The target is the tRNA threonylcarbamoyladenosine biosynthesis protein TsaE from Akkermansiaceae.

Target sequence: MSEWYKIFKNGPVLTHSPEEMRELGRRIGKILMPGEVLGVVGELGAGKTHLTQGVMEGLGSSDAAASPTFSLVHEHTDGRLRACHFDFYRLRDESELFGIGWDEYLDGDAVLIVEWANLFPDALPEETSWLLLEHAGECLRRVSLAPAHGADQ

Starting minibinder: MMTYKKIFEMALKVAENYLENEGKGKSPDDPILQFVKDSKKALELLKKGDAEKLIKSAEKLLEKYRDVKFSKTGVILYFSLLHGIKLYRKSQ

Folding the sequences together gives this model.
Amino acid sequence: MSEWYKIFKNGPVLTHSPEEMRELGRRIGKILMPGEVLGVVGELGAGKTHLTQGVMEGLGSSDAAASPTFSLVHEHTDGRLRACHFDFYRLRDESELFGIGWDEYLDGDAVLIVEWANLFPDALPEETSWLLLEHAGECLRRVSLAPAHGADQ
Amino acid sequence: MMTYKKIFEMALKVAENYLENEGKGKSPDDPILQFVKDSKKALELLKKGDAEKLIKSAEKLLEKYRDVKFSKTGVILYFSLLHGIKLYRKSQ
């Protein structure tokens, strides 16, 4: 059971700036459990990158480990949990995932953060937590958790 | 590399899989079931080569079913339709 679901217990979270989106990510990252998979979906400019950066900061990971953009996965091993960041938009097809050992990432205890997760939904486990980021006004963004609210158990 | 056709094809598979499995146990009035059925109907227009009609139908669906995006299936379909529309318009 993930304590961070409680951040969304009253429904979607509104953010008023990129820094607020990053802070939301930090709150999540501080209490993530091993093996969790986060599917992060949203329009261009909805804050996916800011949220993801916040999550890595909340885990205590160095931002320098996320700099290269040519690899299919960015692994962060210097925080309190091993974390792997995927951007499915960079994939030509699902076979590239299995070519880099996707099954091994799923079998491990690393946290997986997957941007554009809707592009290959069959690759994601049923227990994946989905975060939907939407524009809600000029500087406003709305972040929704599906399932809404952490289940009691 | 990702095209509107590939996204809509994936979305159609998601809708079909739901209807063959989870959807069989739902009330006819279930909003997720309704959204999935309407989405499948619109997405089948892709096979007929009528992309413009598909886009117009998808736009109406996104407006009609805004609140269903809180379910797992709803999130996947809703955003796939939204993203597919944007890719289509960029390709025109």

All structures and binding changes here were predicted computationally, and none was measured in the lab.

## Mutant 1: M10S, K72F, S80K

With M10S, K72F and S80K, the binder scored far below the starting design. Originally, Met10 in its first helix rested against target Pro121. In helix 4, Lys72 formed a salt bridge with target Glu126 and lay against Trp130, while Ser80 hydrogen-bonded to target Asn118. The mutant could not be placed reliably, so the drop could not be traced to any one mutation.

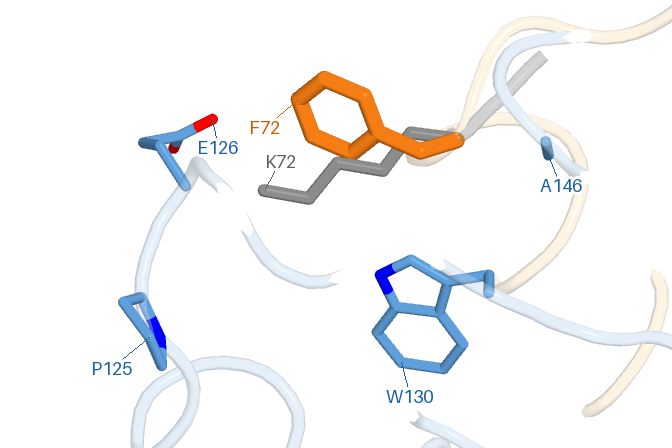
K72F overlaid on the earlier pose near target Glu126 and Trp130, with the old side chain gray, the new one orange and target residues blue. In every panel, a dashed line is a polar contact in that particular model; the text goes by what most predictions agree on, which may be fewer bonds.

## Mutant 2: F70S, V75K, F79R

Predicted affinity was far lower with F70S, V75K and F79R. The binder's loop residue Phe70 had only grazed the target, but Val75 had contacted target Trp130, and Phe79 had covered Val41, Gly42, Glu43, Trp116 and Asn118. No dependable complex emerged, possibly because positive charges were costly to bury against this partly hydrophobic surface.

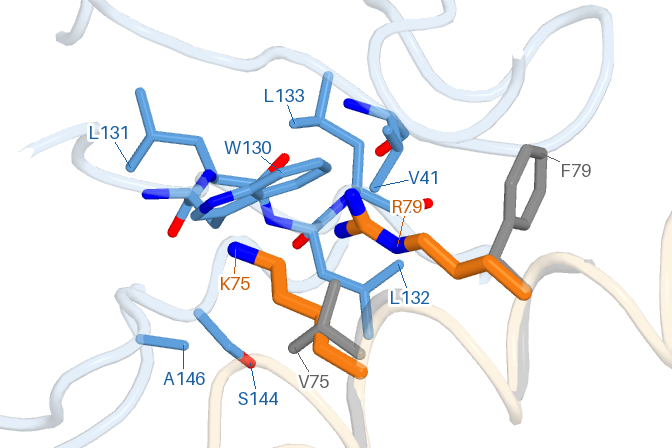
F79R and V75K overlaid on the earlier pose near target Val41, Trp130 and Leu132.

## Mutant 3: F70M, K72N, F79Y

The combination F70M, K72N and F79Y ranked far lower than the start, which remained the running best. It replaced a peripheral ring at binder position 70, removed the charge facing target Glu126, and added a hydroxyl to the closely packed ring at 79. The binding mode was too uncertain to show which mattered.

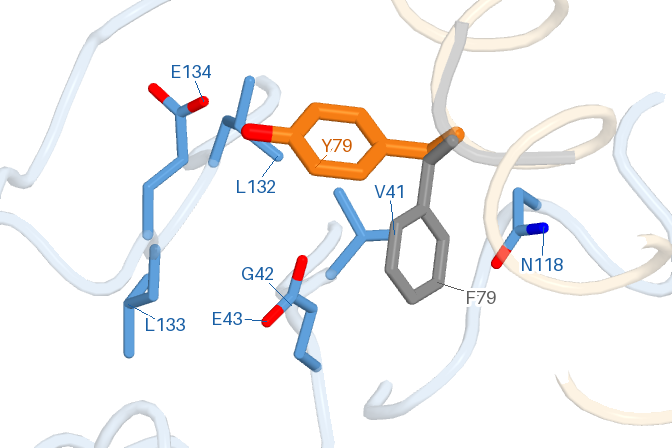
F79Y overlaid on the earlier pose near target Val41, Gly42 and Asn118.

## Mutant 4: M10K, F70S, H83Q

The mutant carrying M10K, F70S and H83Q was predicted to bind more tightly and became the running best. In helix 4, His83 had leaned on target Tyr89 and Trp116. Gln83 kept the Trp116 contact and added hydrogen bonds to Asn118 and the Gly42 backbone, a role suited to an amide that can both donate and accept. Binder Lys10 lay against target Leu119 and Phe120 instead of Pro121, and Ser70 just brushed target Pro147.

The binder also shifted. Its Met2 reached target Tyr89, its Phe79 traded Glu43 and Trp116 for Glu134, and its Ile76 left Trp130. The new hydrogen bonds were a plausible source of the gain, but none of these mutations was tested alone.

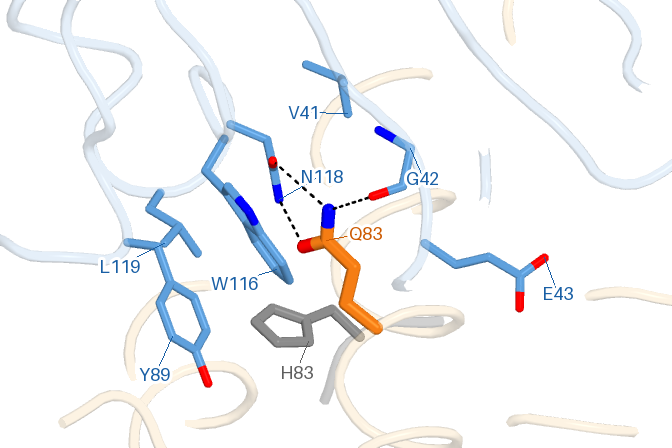
H83Q with target Gly42, Tyr89, Trp116 and Asn118.

## Mutant 5: K69S

K69S scored far below the new running best. From the binder's loop, Lys69 had lain across target Leu132 and formed a salt bridge with Glu134. The short, neutral serine did neither and only skimmed Ala146 and Pro147. Losing the charge pair probably hurt, and binder Arg66 also ended up near target Arg142, where the like charges may have repelled.

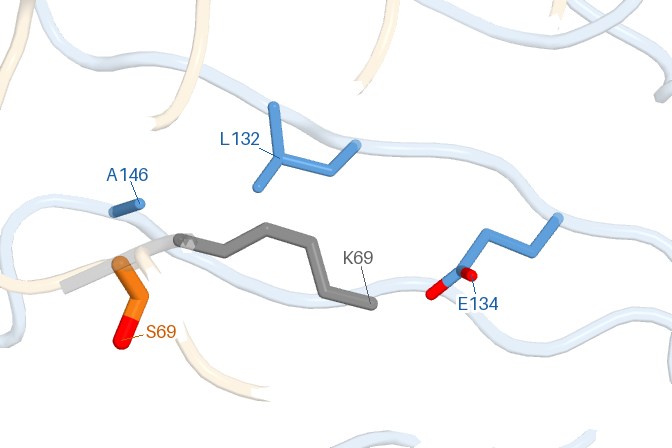
K69S with target Leu132, Glu134 and Ala146.

## Mutant 6: S70F, F79R, Q83F

Together, S70F, F79R and Q83F were predicted to make binding much worse. The first restored the original loop residue, the second put a charge where binder Phe79 had met target Val41 and Leu132, and the third removed the amide bonded to target Gly42 and Asn118. Either of the latter two could have been a chemical mismatch, but there was no trustworthy pose to check.

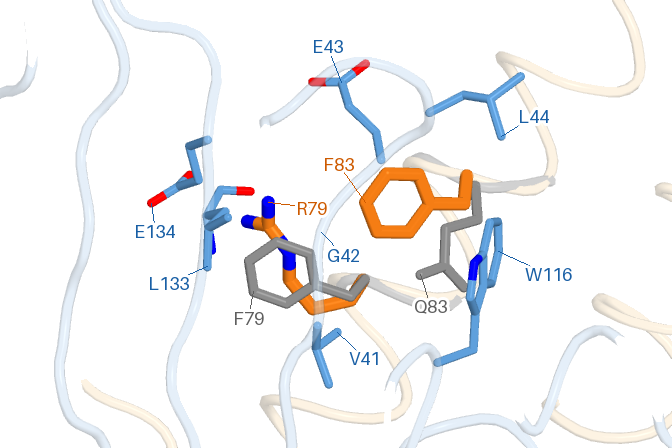
F79R and Q83F overlaid on the earlier pose near target Val41, Gly42 and Trp116.

## Mutant 7: M2Y

M2Y left predicted affinity essentially unchanged and was not kept. Near the binder's N-terminus, Tyr2 contacted target Tyr89 and Leu119 as methionine had, adding backbone hydrogen bonds involving Tyr89 and Leu91. Elsewhere, binder Lys10 gained a hydrogen bond to the target's Leu119 backbone, while Lys72 lost its salt bridge to target Glu126. The gains and the loss may have cancelled out.

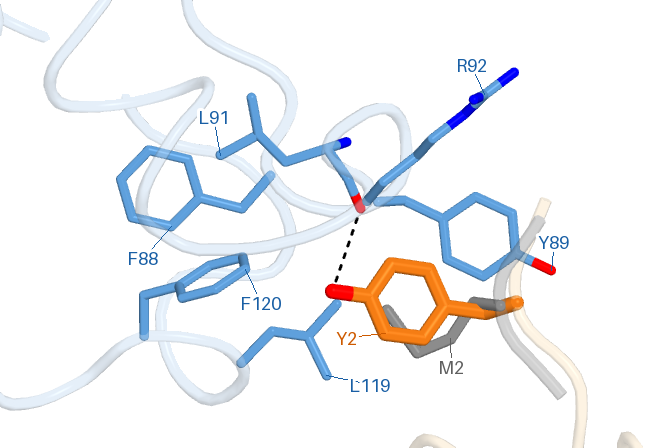
M2Y with target Tyr89, Leu91 and Leu119.

## Mutant 8: K69E

The charge reversal K69E ranked far lower than the running best. Binder Glu69 could not pair with target Glu134 and made only glancing contact with Leu132 and residues around Ala146. Binder Ile76 regained target Trp130, but that did not compensate. As with serine, the result suggested that this loop position needed its positive charge.

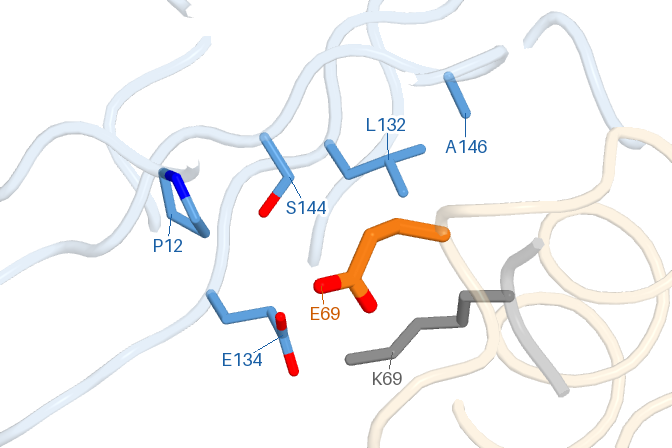
K69E with target Leu132, Glu134 and Ser144.

## Mutant 9: K72E, S80M, Q83Y

With K72E, S80M and Q83Y, the design was predicted to bind far more weakly. These helix 4 mutations put an acid where lysine had paired with target Glu126, and replaced both hydrogen-bonding partners of target Asn118 with bulkier residues. Repulsion and crowding were reasonable guesses, though the modelled complex was too uncertain to confirm them.

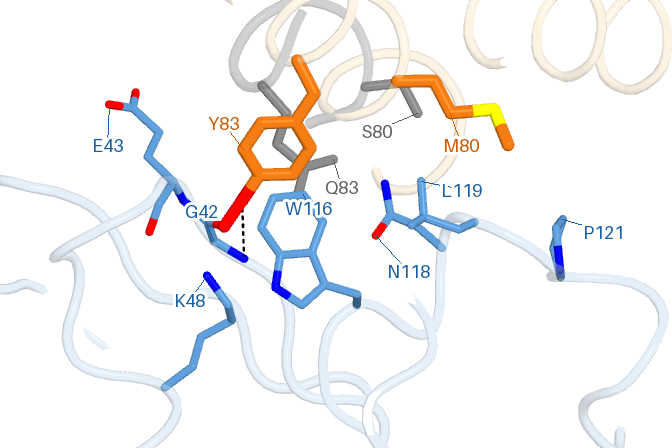
Q83Y and S80M with target Gly42, Trp116 and Asn118.

## Mutant 10: K69L, Q83D, K86H

K69L, Q83D and K86H lowered predicted affinity sharply. Binder Leu69 still touched target Leu132 but gave up the Glu134 salt bridge. Asp83 held on to target Trp116 and Asn118 while losing the Gly42 backbone bond. Lys86 had paired with target Glu43, whereas His86 rested on Leu44. Every mutation here made the binder less positive near an acidic patch, which probably contributed.

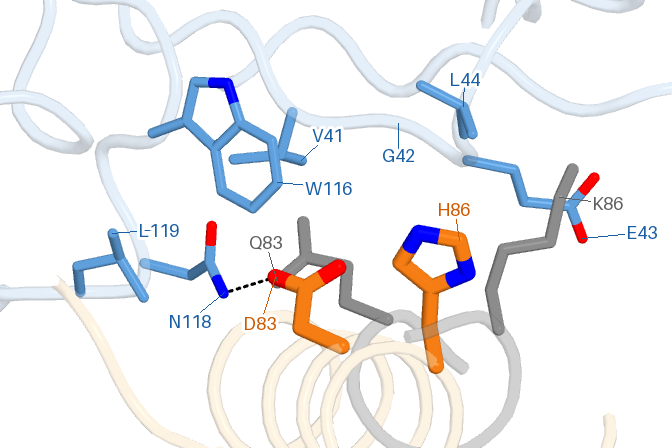
Q83D and K86H with target Gly42, Glu43, Leu44 and Asn118.

## Mutant 11: V75L

The V75L mutant was predicted to bind better and was carried forward as the running best. In helix 4, Val75 had been contacting target Leu132, and leucine kept that contact while also reaching Trp130. Its extra carbon apparently let it span the two hydrophobic side chains without disturbing the rest of the interface.

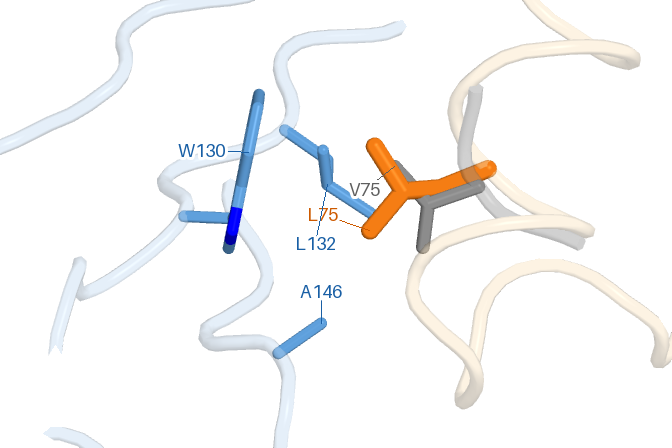
V75L with target Trp130, Leu132 and Ala146.

## Mutant 12: I76F

I76F, at the next position along the helix, scored far below the Leu75 design. Phenylalanine touched the same target residues as isoleucine, Asn118 and Pro121, while binder Lys69 lost its packing against target Glu134. The contacts did not fully explain so large a drop, although the rigid ring may have fitted poorly.

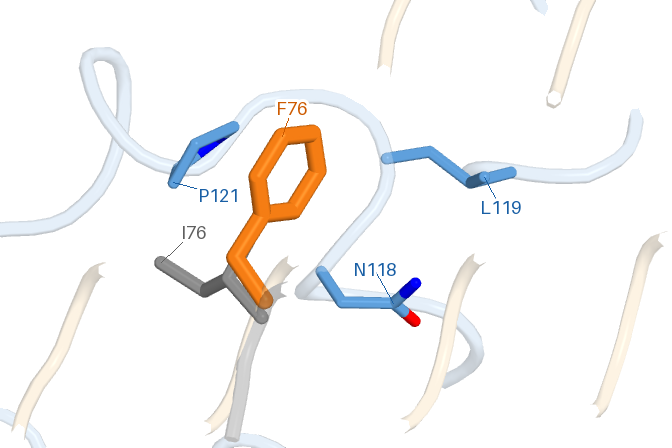
I76F with target Asn118, Leu119 and Pro121.

## Mutant 13: S70E, F79L, L87G

Combining S70E, F79L and L87G gave a much lower predicted affinity. Binder Leu79 kept target Val41 and Leu132 and picked up Asn118, but lost Gly42 and Glu134. Glu70 remained peripheral, and Gly87 gave up a faint contact with target Tyr89. Binder Leu75 also came off target Trp130. Either the missing ring or glycine's tendency to loosen a helix could have contributed.

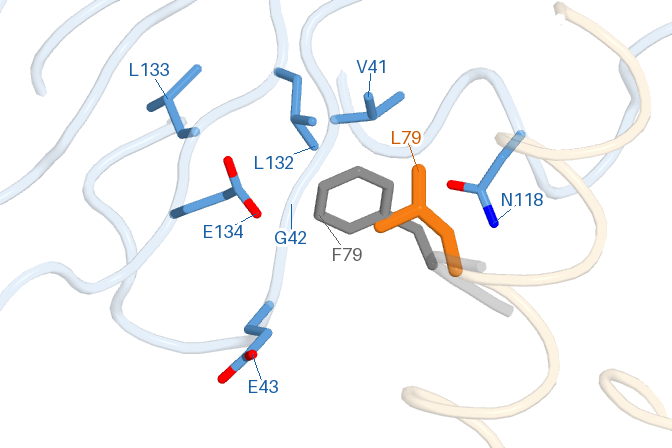
F79L with target Val41, Gly42, Leu132 and Glu134.

## Mutant 14: K69N

With K69N, the binder was predicted to bind much more weakly. Asn69 settled against target Leu132 and Ala146, but the salt bridge to Glu134 was gone. A neutral polar side chain seemed no substitute for the charge, even when it found other surface to touch.

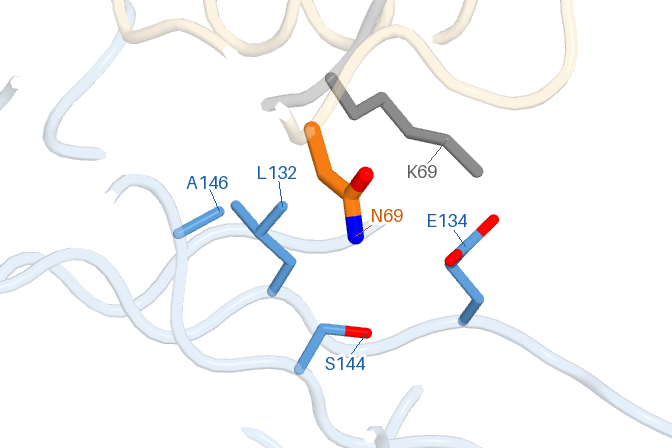
K69N with target Leu132, Glu134 and Ala146.

## Mutant 15: K72W, F79M, L82N

The K72W, F79M and L82N mutant ranked far lower than the running best. Where binder Lys72 had touched only target Trp130, Trp72 also reached Pro121, Ala148 and His149 and made a backbone hydrogen bond with Asp152. Met79 exchanged target Glu134 for Glu43, and Asn82 stayed on Glu43. Meanwhile, binder Leu75 and Lys69 lost their packing against target Trp130 and Glu134, respectively. The added contacts may have come at the expense of more useful ones.

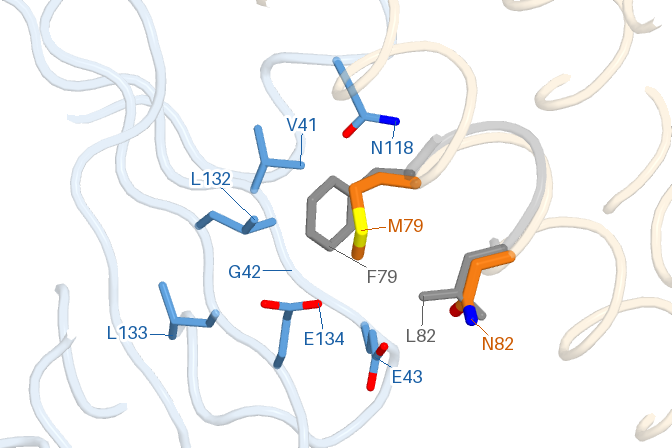
F79M and L82N with target Val41, Glu43 and Leu132.

## The overall best and what the predictions favor

Mutant 11, carrying M10K, F70S, V75L and H83Q, was the overall best and ranked far higher than the start.

Final sequence: MMTYKKIFEKALKVAENYLENEGKGKSPDDPILQFVKDSKKALELLKKGDAEKLIKSAEKLLEKYRDVKSSKTGLILYFSLLQGIKLYRKSQ

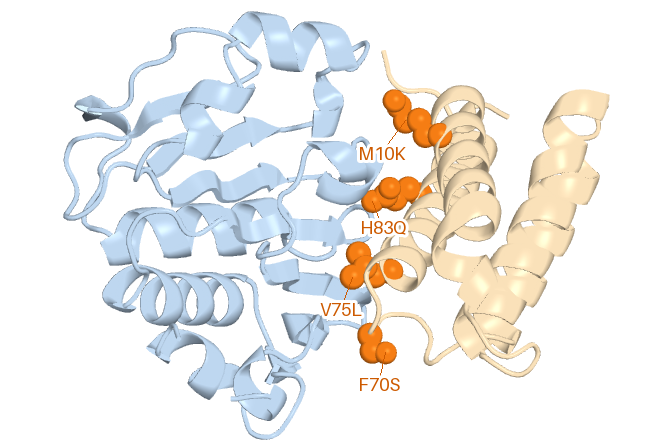
The final complex, with the target pale blue, the binder pale orange and side chains that differ from the start as orange spheres.

The predictions favored a binder that laid helix 4 across the target with a lysine in the preceding loop. Single mutations gave the firmest evidence: a positive Lys69 opposite target Glu134, leucine over valine at 75 against target Trp130 and Leu132, and isoleucine over phenylalanine at 76 against target Asn118 and Pro121.

Combined mutations pointed less directly to Phe79 over target Val41, Gly42 and Leu132, a small polar Ser80 and an amide at Gln83 around target Asn118, and Lys86 beside target Glu43. Binder Lys72 and Leu82 added packing along the helix, while Met2, Ile7 and Lys10 covered the target's Tyr89, Leu119 and Phe120.

The clearest things to avoid were a neutral or acidic residue at binder position 69 and phenylalanine at 76. Every mutant that replaced Lys72, Phe79, Ser80 or Gln83 also scored far lower, though always alongside other mutations. Extra contacts alone did not reliably raise predicted affinity.